The target is a DUF1934 family protein from Erysipelotrichaceae.

Target sequence: MTPFIVLKDLTNDEVVYEGEGTIRTQGGLQVIEFGGKDGAFRYSFDDRHCEITSRQEVTVHLNVGLDPVSHGWIDTPYGRIDVETFTKKYEIQNNVVEVAYTLSLHGNEQLFHFKLEIQEKE

Starting minibinder sequence: RPIEDLSKEELRELGDAITNVFQAAPKGKSSEIKKFFEENKEFFKENKKDFQEFVIAALEALRSQ

Backbone model:
């Protein structure tokens, strides 16, 4: 059975993705991948930390978790932009991963609040 | 065009556009990101080695207004 994945932007009350994905366990981490023709998302996480990758026209690599200050970057066709993440919420509950963080570069801060829901069938 | 040829206003406008790209990228909204790079592609091709410094300067121009 293929899990159904919903990624929601809670800041704007917007569904960012809904559709099939994959879930696996790798080295003590849960790895959820989803997306397709327009890009790919990967959430690789345990109870302390989540690595988020979003590959579209640019590729975003972020680290969030219980250790609030982390490093990330955005790979673009013209170069890499290094950013910092500051985690405001990291919660895993049942089949929901909820993350809230700021993405920061030189005083530009953007708040993100996502809910990743996995609808597994027995 | 080198970055020092841009007016303060031009840098702020680019900073606004970069901010929109940062807002769009974690959401996977590729059309807005693609539009930004297409609209500025000749500039970025000419300034490729300084890309991160350029992004920083544009964001700093936003903060200084």
């Amino acid at each position: 059975m293929t899990p159904f994945i919903v990624l929601k932007d809670l800041t704007n009350d917007e569904v960012v993705y809904e559709g099939e994905g994959t879930i696996r366990t790798q080295g003590g981490l849960q790895v959820i991948e989803f997306g397709g023709k327009d890009g790919a998302f990967r959430y690789s996480f345990d109870d302390r930390h989540c690595e988020i990758t979003s590959r579209q026209e640019v590729t975003v690599h972020l680290n969030v978790g219980l250790d609030p200050v982390s490093h990330g970057w955005i790979d673009t066709p013209y170069g890499r932009i290094d950013v910092e993440t500051f985690t405001k919420k990291y919660e895993i509950q049942n089949n929901v991963v909820e993350v809230a963080y700021t993405l920061s570069l030189h005083g530009n801060e953007q708040l993100f609040h996502f809910k990743l829901e996995i609808q597994e069938k027995e | 065009r080198p970055i020092e040829d841009l007016s303060k206003e031009e840098l702020r406008e680019l900073g606004d556009a970069i901010t929109n790209v940062f807002q769009a990228a974690p959401k996977g909204k590729s059309s807005e990101i693609k539009k930004f790079f297409e609209e500025n592609k000749e500039f970025f091709k000419e300034n490729k080695k300084d890309f991160q410094e350029f992004v920083i300067a544009a964001l700093e121009a936003l903060r200084s207004q």

All structures and binding effects described here are computed, not measured.

## Mutant 1

Changing phenylalanines 37 and 44 to leucine is predicted to preserve the starting affinity. In the binder's second helix, Phe37 lies against target Val58, Thr76, Pro77 and Tyr78, whereas Leu37 reaches only Tyr78. Position 44 still meets Tyr78. The starting sequence remains the working design.

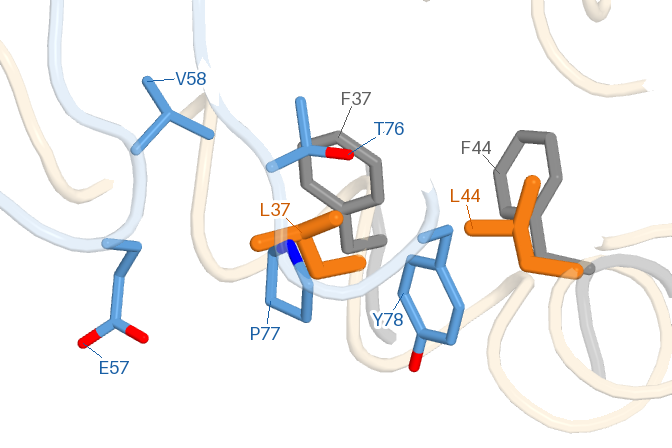
Phenylalanines 37 and 44 to leucine, with old side chains gray, new ones orange and target residues, including Val58 and Tyr78, blue. These views use one predicted model apiece and draw its polar contacts as dashes; the text goes by what most predictions agree on, which may be fewer bonds.

## Mutant 2

For lysine 29 to aspartate with isoleucine 56 to valine, the computed result is parity in binding. The binder's loop loses a salt bridge to target Glu14, apparently a dispensable one, while Val56 in the third helix maintains contact with target His106. Neither change is kept.

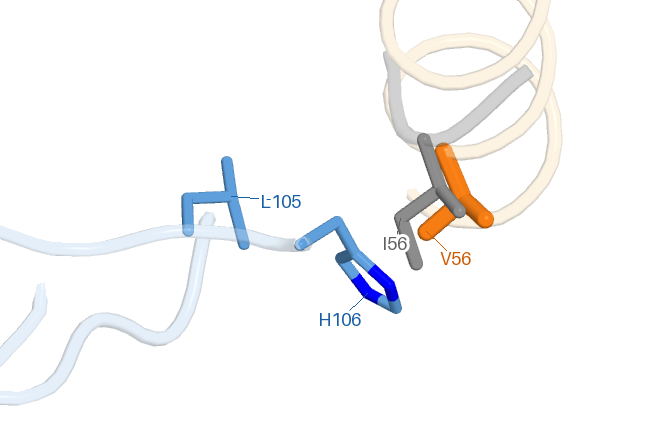
Isoleucine 56 to valine, beside target Leu105 and His106.

## Mutant 3

Proline 26 to valine leaves the binder's predicted hold tighter. Both side chains rest against target Phe112 and Phe114, but valine may suit the first helix better by restoring a backbone amide hydrogen. Nearby, binder Thr19 and Gln23 gain contacts with target Gln110, although Thr19 loses its hydrogen bond to target Asn108. This becomes the working design.

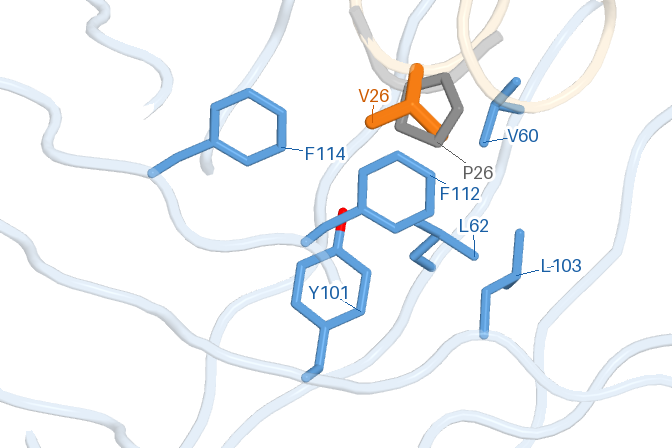
Proline 26 to valine, near target Leu103, Phe112 and Phe114.

## Mutant 4

The isoleucine 33 to serine mutant is expected to bind as well as the working design. In the second helix, isoleucine spans target Gln56, Glu57 and Val58, while serine meets only Glu57, suggesting that the extra packing matters little. Isoleucine stays.

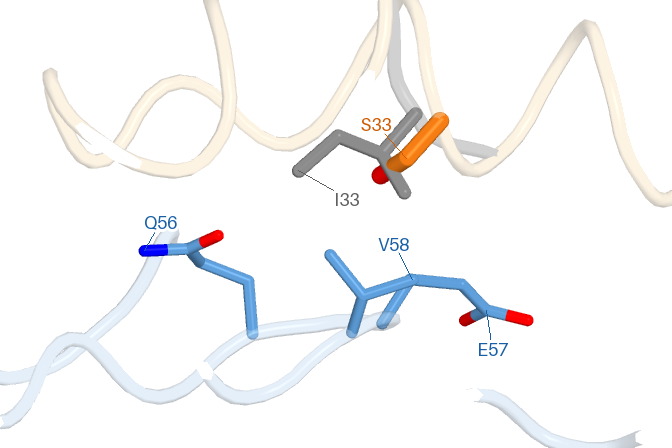
Isoleucine 33 to serine, beside target Gln56, Glu57 and Val58.

## Mutant 5

With threonine 19 to glutamine, the modelled grip is about the same. This first-helix residue gains hydrogen bonds to target Asn108 and, through its own backbone, Gln110. Binder Gln23 loses its bond to Gln110, possibly offsetting them. The change is dropped.

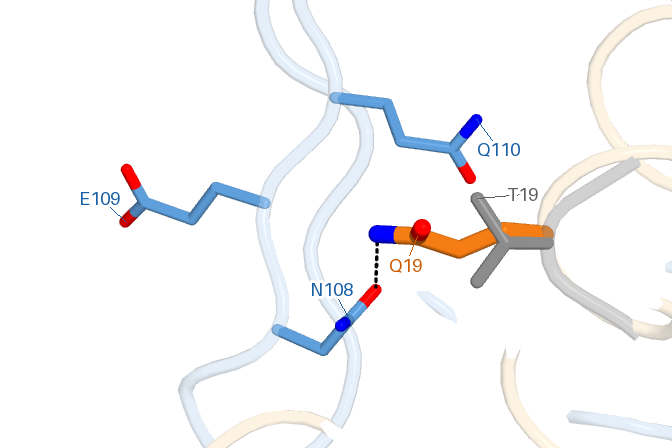
Threonine 19 to glutamine, beside target Asn108 and Gln110.

## Mutant 6

Lysine 27 to isoleucine with lysine 29 to tryptophan is predicted to lower affinity. Ile27 in the first helix still touches target Val16 and Phe114 but cannot form lysine's salt bridges to Asp9 and Glu14. Binder Trp29 also forfeits a bridge to Glu14. Removing both positive charges facing this acidic patch may explain the loss, and both lysines stay.

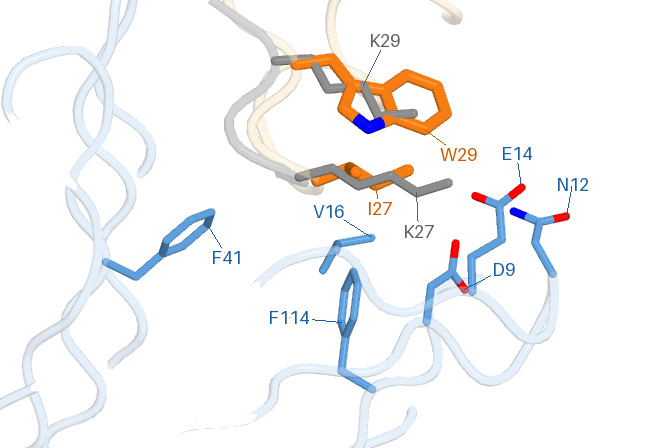
Lysine 27 to isoleucine and lysine 29 to tryptophan, near target Asp9, Glu14 and Phe114.

## Mutant 7

Computed binding for threonine 19 to valine is level with the working design. The similarly sized valine lies against target Gln110 as threonine does, so the hydroxyl appears unnecessary. The change is not adopted.

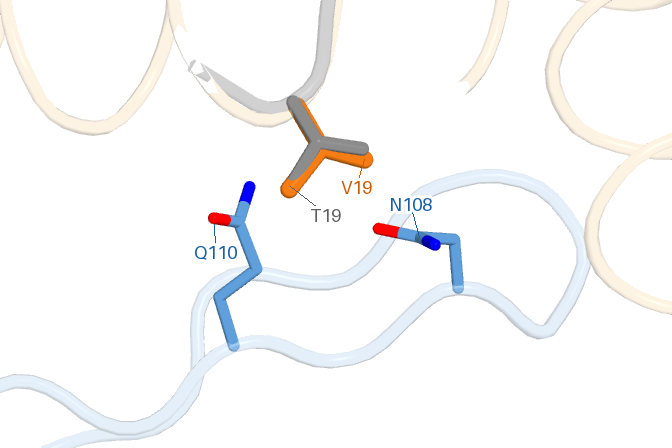
Threonine 19 to valine, beside target Asn108 and Gln110.

## Mutant 8

Valine 21 to phenylalanine with glutamate 60 to aspartate leaves the predicted hold far tighter. In the first helix, Val21 has no lasting target contact, but the larger Phe21 reaches target Val58. In the third, Glu60 only grazes target His106, whereas the shorter Asp60 hydrogen-bonds to His106 and Asn108. Added hydrophobic burial, better polar geometry or both could be responsible. Both changes enter the working design.

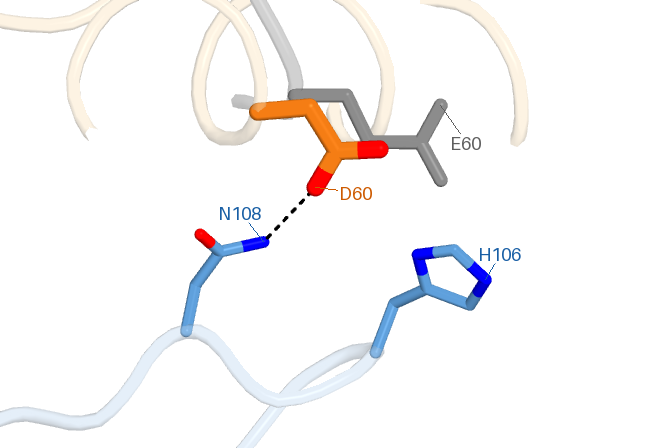
Glutamate 60 to aspartate, beside target His106 and Asn108.

## Mutant 9

The mutant combining threonine 19 to alanine and glutamine 23 to asparagine is expected to match the working design. Binder Ala19 keeps its backbone hydrogen bond to target Gln110 but loses the packing. Binder Asn23 stays against target Phe112 without bonding to Gln110. Neither change is kept.

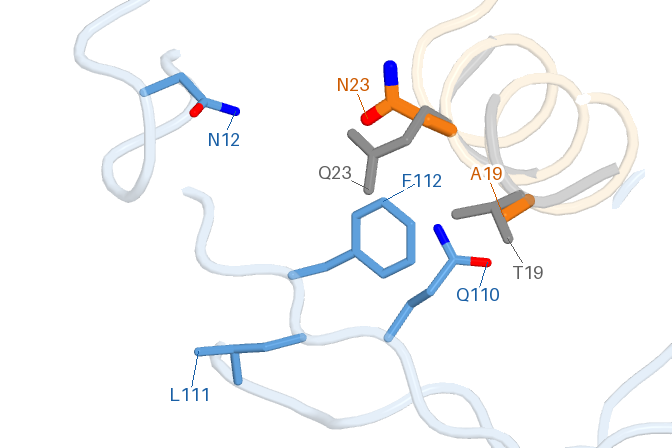
Threonine 19 to alanine and glutamine 23 to asparagine, near target Gln110 and Phe112.

## Mutant 10

With phenylalanine 22 to alanine and isoleucine 33 to tryptophan, the modelled grip is worse. Phe22 in the first helix fits against target Ile74, Ile81 and Gln110, while alanine makes only glancing contacts. Binder Trp33 adds packing and a hydrogen bond with target Gln56. Losing the ring at 22 is a plausible cause, though neither change is tested alone. Both are discarded.

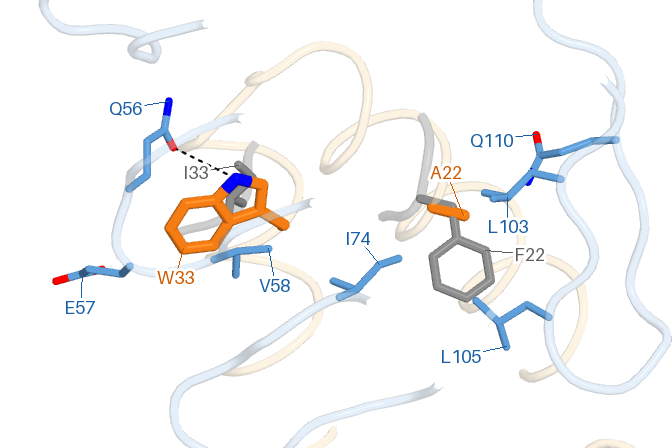
Phenylalanine 22 to alanine and isoleucine 33 to tryptophan, near target Gln56, Ile74 and Gln110.

## Mutant 11

The phenylalanine 51 to asparagine mutant is predicted to lose affinity. From the third helix, the ring covers target Thr76, Tyr78, Gly79 and Ile81. Asparagine retains only Tyr78, and its new hydrogen bond to that residue's backbone apparently cannot replace the broad nonpolar contact. Phenylalanine stays.

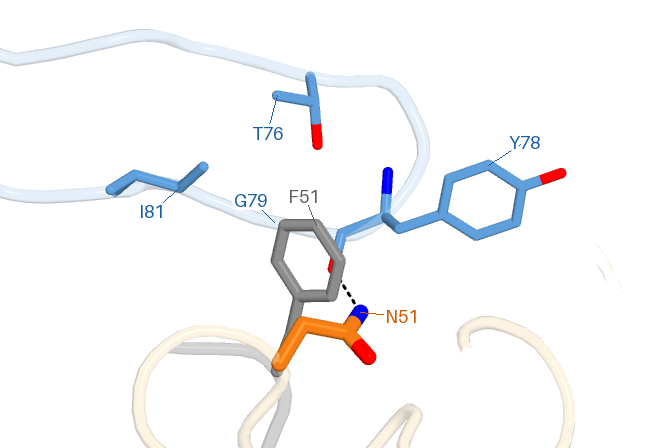
Phenylalanine 51 to asparagine, beside target Thr76, Tyr78, Gly79 and Ile81.

## Mutant 12

For glutamine 23 to asparagine alone, the computed result is parity in binding. The shorter amide merely brushes target Gln110 and Phe112, suggesting that glutamine's hydrogen bond and packing there contribute little. The working design is unchanged.

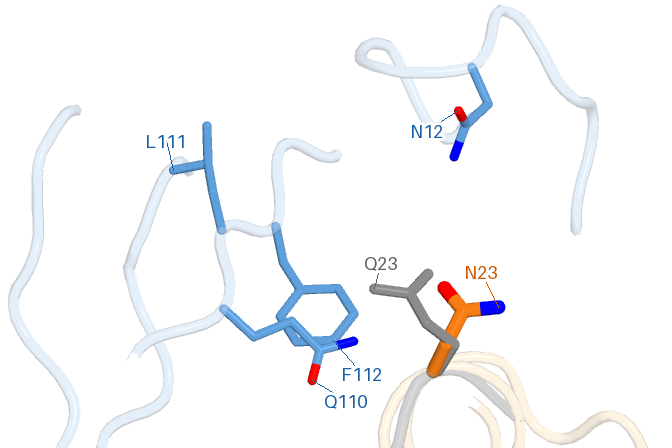
Glutamine 23 to asparagine, near target Gln110 and Phe112.

## Mutant 13

Lysine 48 to alanine with arginine 63 to tyrosine leaves the predicted hold as it was. Binder Lys48, in a loop, has only marginal contact with target Pro77 and Tyr78 to lose. In the third helix, Tyr63 gives up arginine's hydrogen bonds to the backbone of target His106 and Gly107. Neither change is kept.

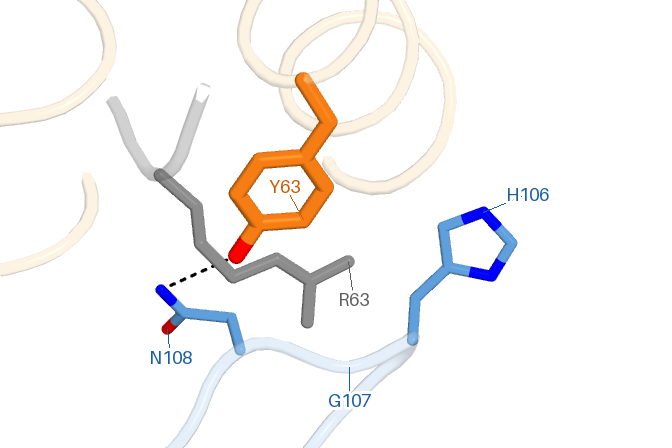
Arginine 63 to tyrosine near target His106, Gly107 and Asn108, with the old binder superposed on the new pose.

## Mutant 14

The single arginine 63 to tyrosine mutant is expected to bind as well as the working design. Hydrogen bonds to the target backbone give way to ring contact with target Asn108, so this position seems permissive. Arginine stays.

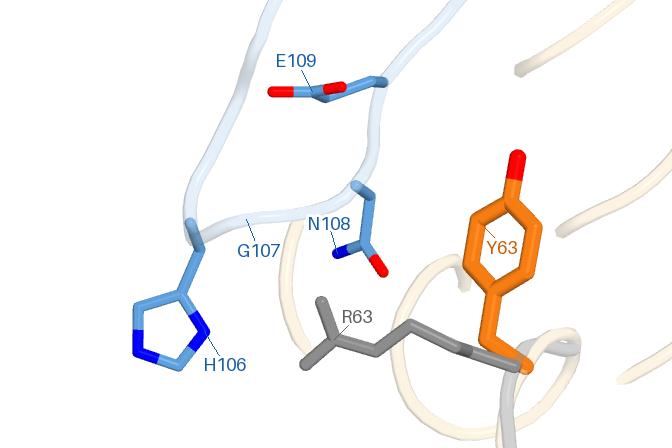
Arginine 63 to tyrosine, beside target His106, Gly107 and Asn108.

## Mutant 15

With phenylalanine 37 to tyrosine and phenylalanine 44 to leucine, the modelled grip is worse. Binder Tyr37 keeps target Pro77 and Tyr78 but loses Val58 and Thr76, while binder Leu44 still meets Tyr78. Leu37 sheds those contacts without penalty in mutant 1, so their loss alone is an incomplete explanation. Both changes are discarded.

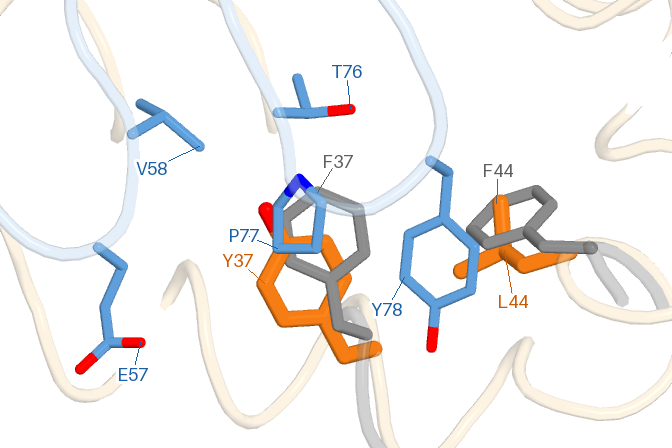
Phenylalanine 37 to tyrosine and phenylalanine 44 to leucine, near target Val58, Thr76 and Tyr78.

## Mutant 16

Valine 26 to isoleucine with lysine 27 to arginine is predicted to maintain affinity. Binder Ile26 adds contact with target Leu103, while binder Arg27 keeps the salt bridge to target Asp9 but not Glu14. A hydrophobic residue beside a cationic one may be sufficient here. Neither change is adopted.

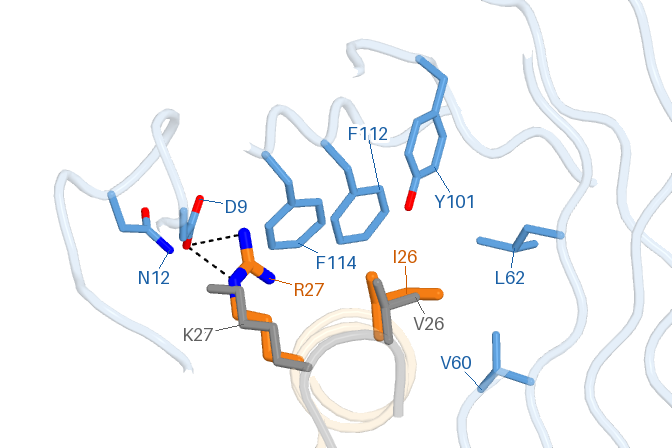
Valine 26 to isoleucine and lysine 27 to arginine, near target Asp9, Phe112 and Phe114.

## Mutant 17

Computed binding for phenylalanine 43 to threonine is on a par with the working design. Neither residue at this second-helix position engages the target consistently, which probably explains the tolerance. Phenylalanine stays.

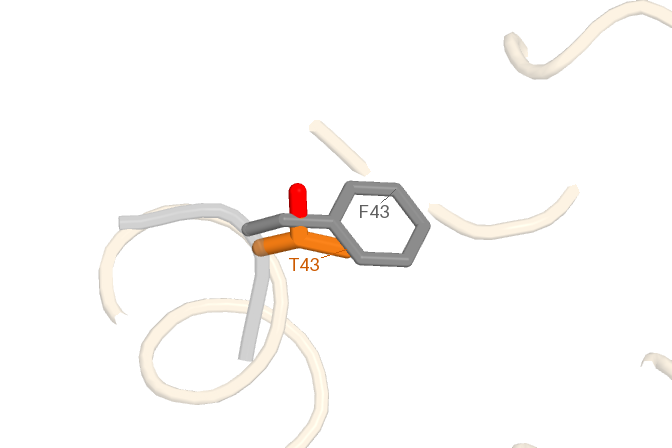
Phenylalanine 43 to threonine, with no target residue close enough to show.

## Mutant 18

Phenylalanine 44 to leucine with arginine 63 to tyrosine leaves the predicted hold looser. Binder Tyr63 meets target Asn108 as in the neutral mutant 14, implicating Leu44, alone or in combination. Leucine still touches target Tyr78, so the contacts do not explain the loss. Its tolerance in mutant 1 suggests a cost that depends on the surrounding sequence. Both changes are discarded.

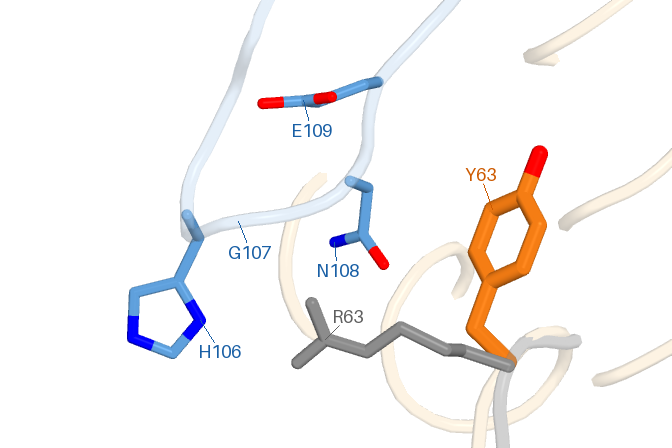
Arginine 63 to tyrosine, near target His106, Gly107 and Asn108.

## Mutant 19

The lysine 34 to arginine mutant is expected to bind as well as the working design. Either side chain reaches from the second helix to lie against target Glu57 and form a salt bridge. Lysine stays.

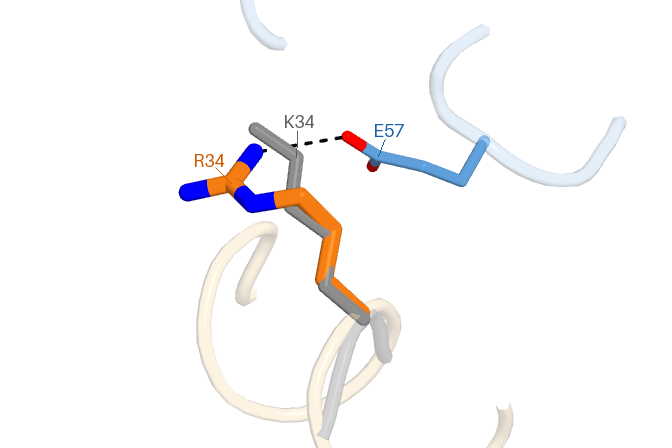
Lysine 34 to arginine, beside target Glu57.

## Final design

The best design is mutant 8, which carries proline 26 to valine, valine 21 to phenylalanine and glutamate 60 to aspartate. It is predicted to bind far better than the starting design, and its interface is modelled with confidence.

Final sequence: RPIEDLSKEELRELGDAITNFFQAAVKGKSSEIKKFFEENKEFFKENKKDFQEFVIAALDALRSQ

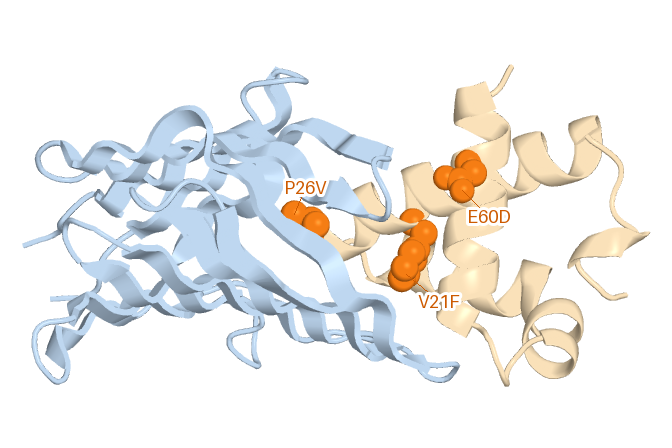
The final complex, with the target pale blue, the binder pale orange and the changed side chains as orange spheres.

The predictions favor a hydrophobic core on the binder's contact face: Phe22 against target Ile74 and Ile81, Phe51 across Thr76, Tyr78, Gly79 and Ile81, and binder Phe37 and Phe44 around target Tyr78. At binder position 26, facing target Phe112 and Phe114, they prefer valine to proline. The largest predicted gain comes jointly from binder Phe21 against target Val58 and binder Asp60 bonded to target His106 and Asn108. Positive charge at binder position 27, near target Asp9 and Glu14, also appears useful.

Binder positions 19, 23, 34, 43 and 63 tolerate the single changes tried, as does 33 with serine, but none brings a predicted gain. The predictions argue against a small polar residue at 51, removing both lysines at 27 and 29, pairing alanine at 22 with tryptophan at 33, and combining leucine at 44 with tyrosine at 37 or 63.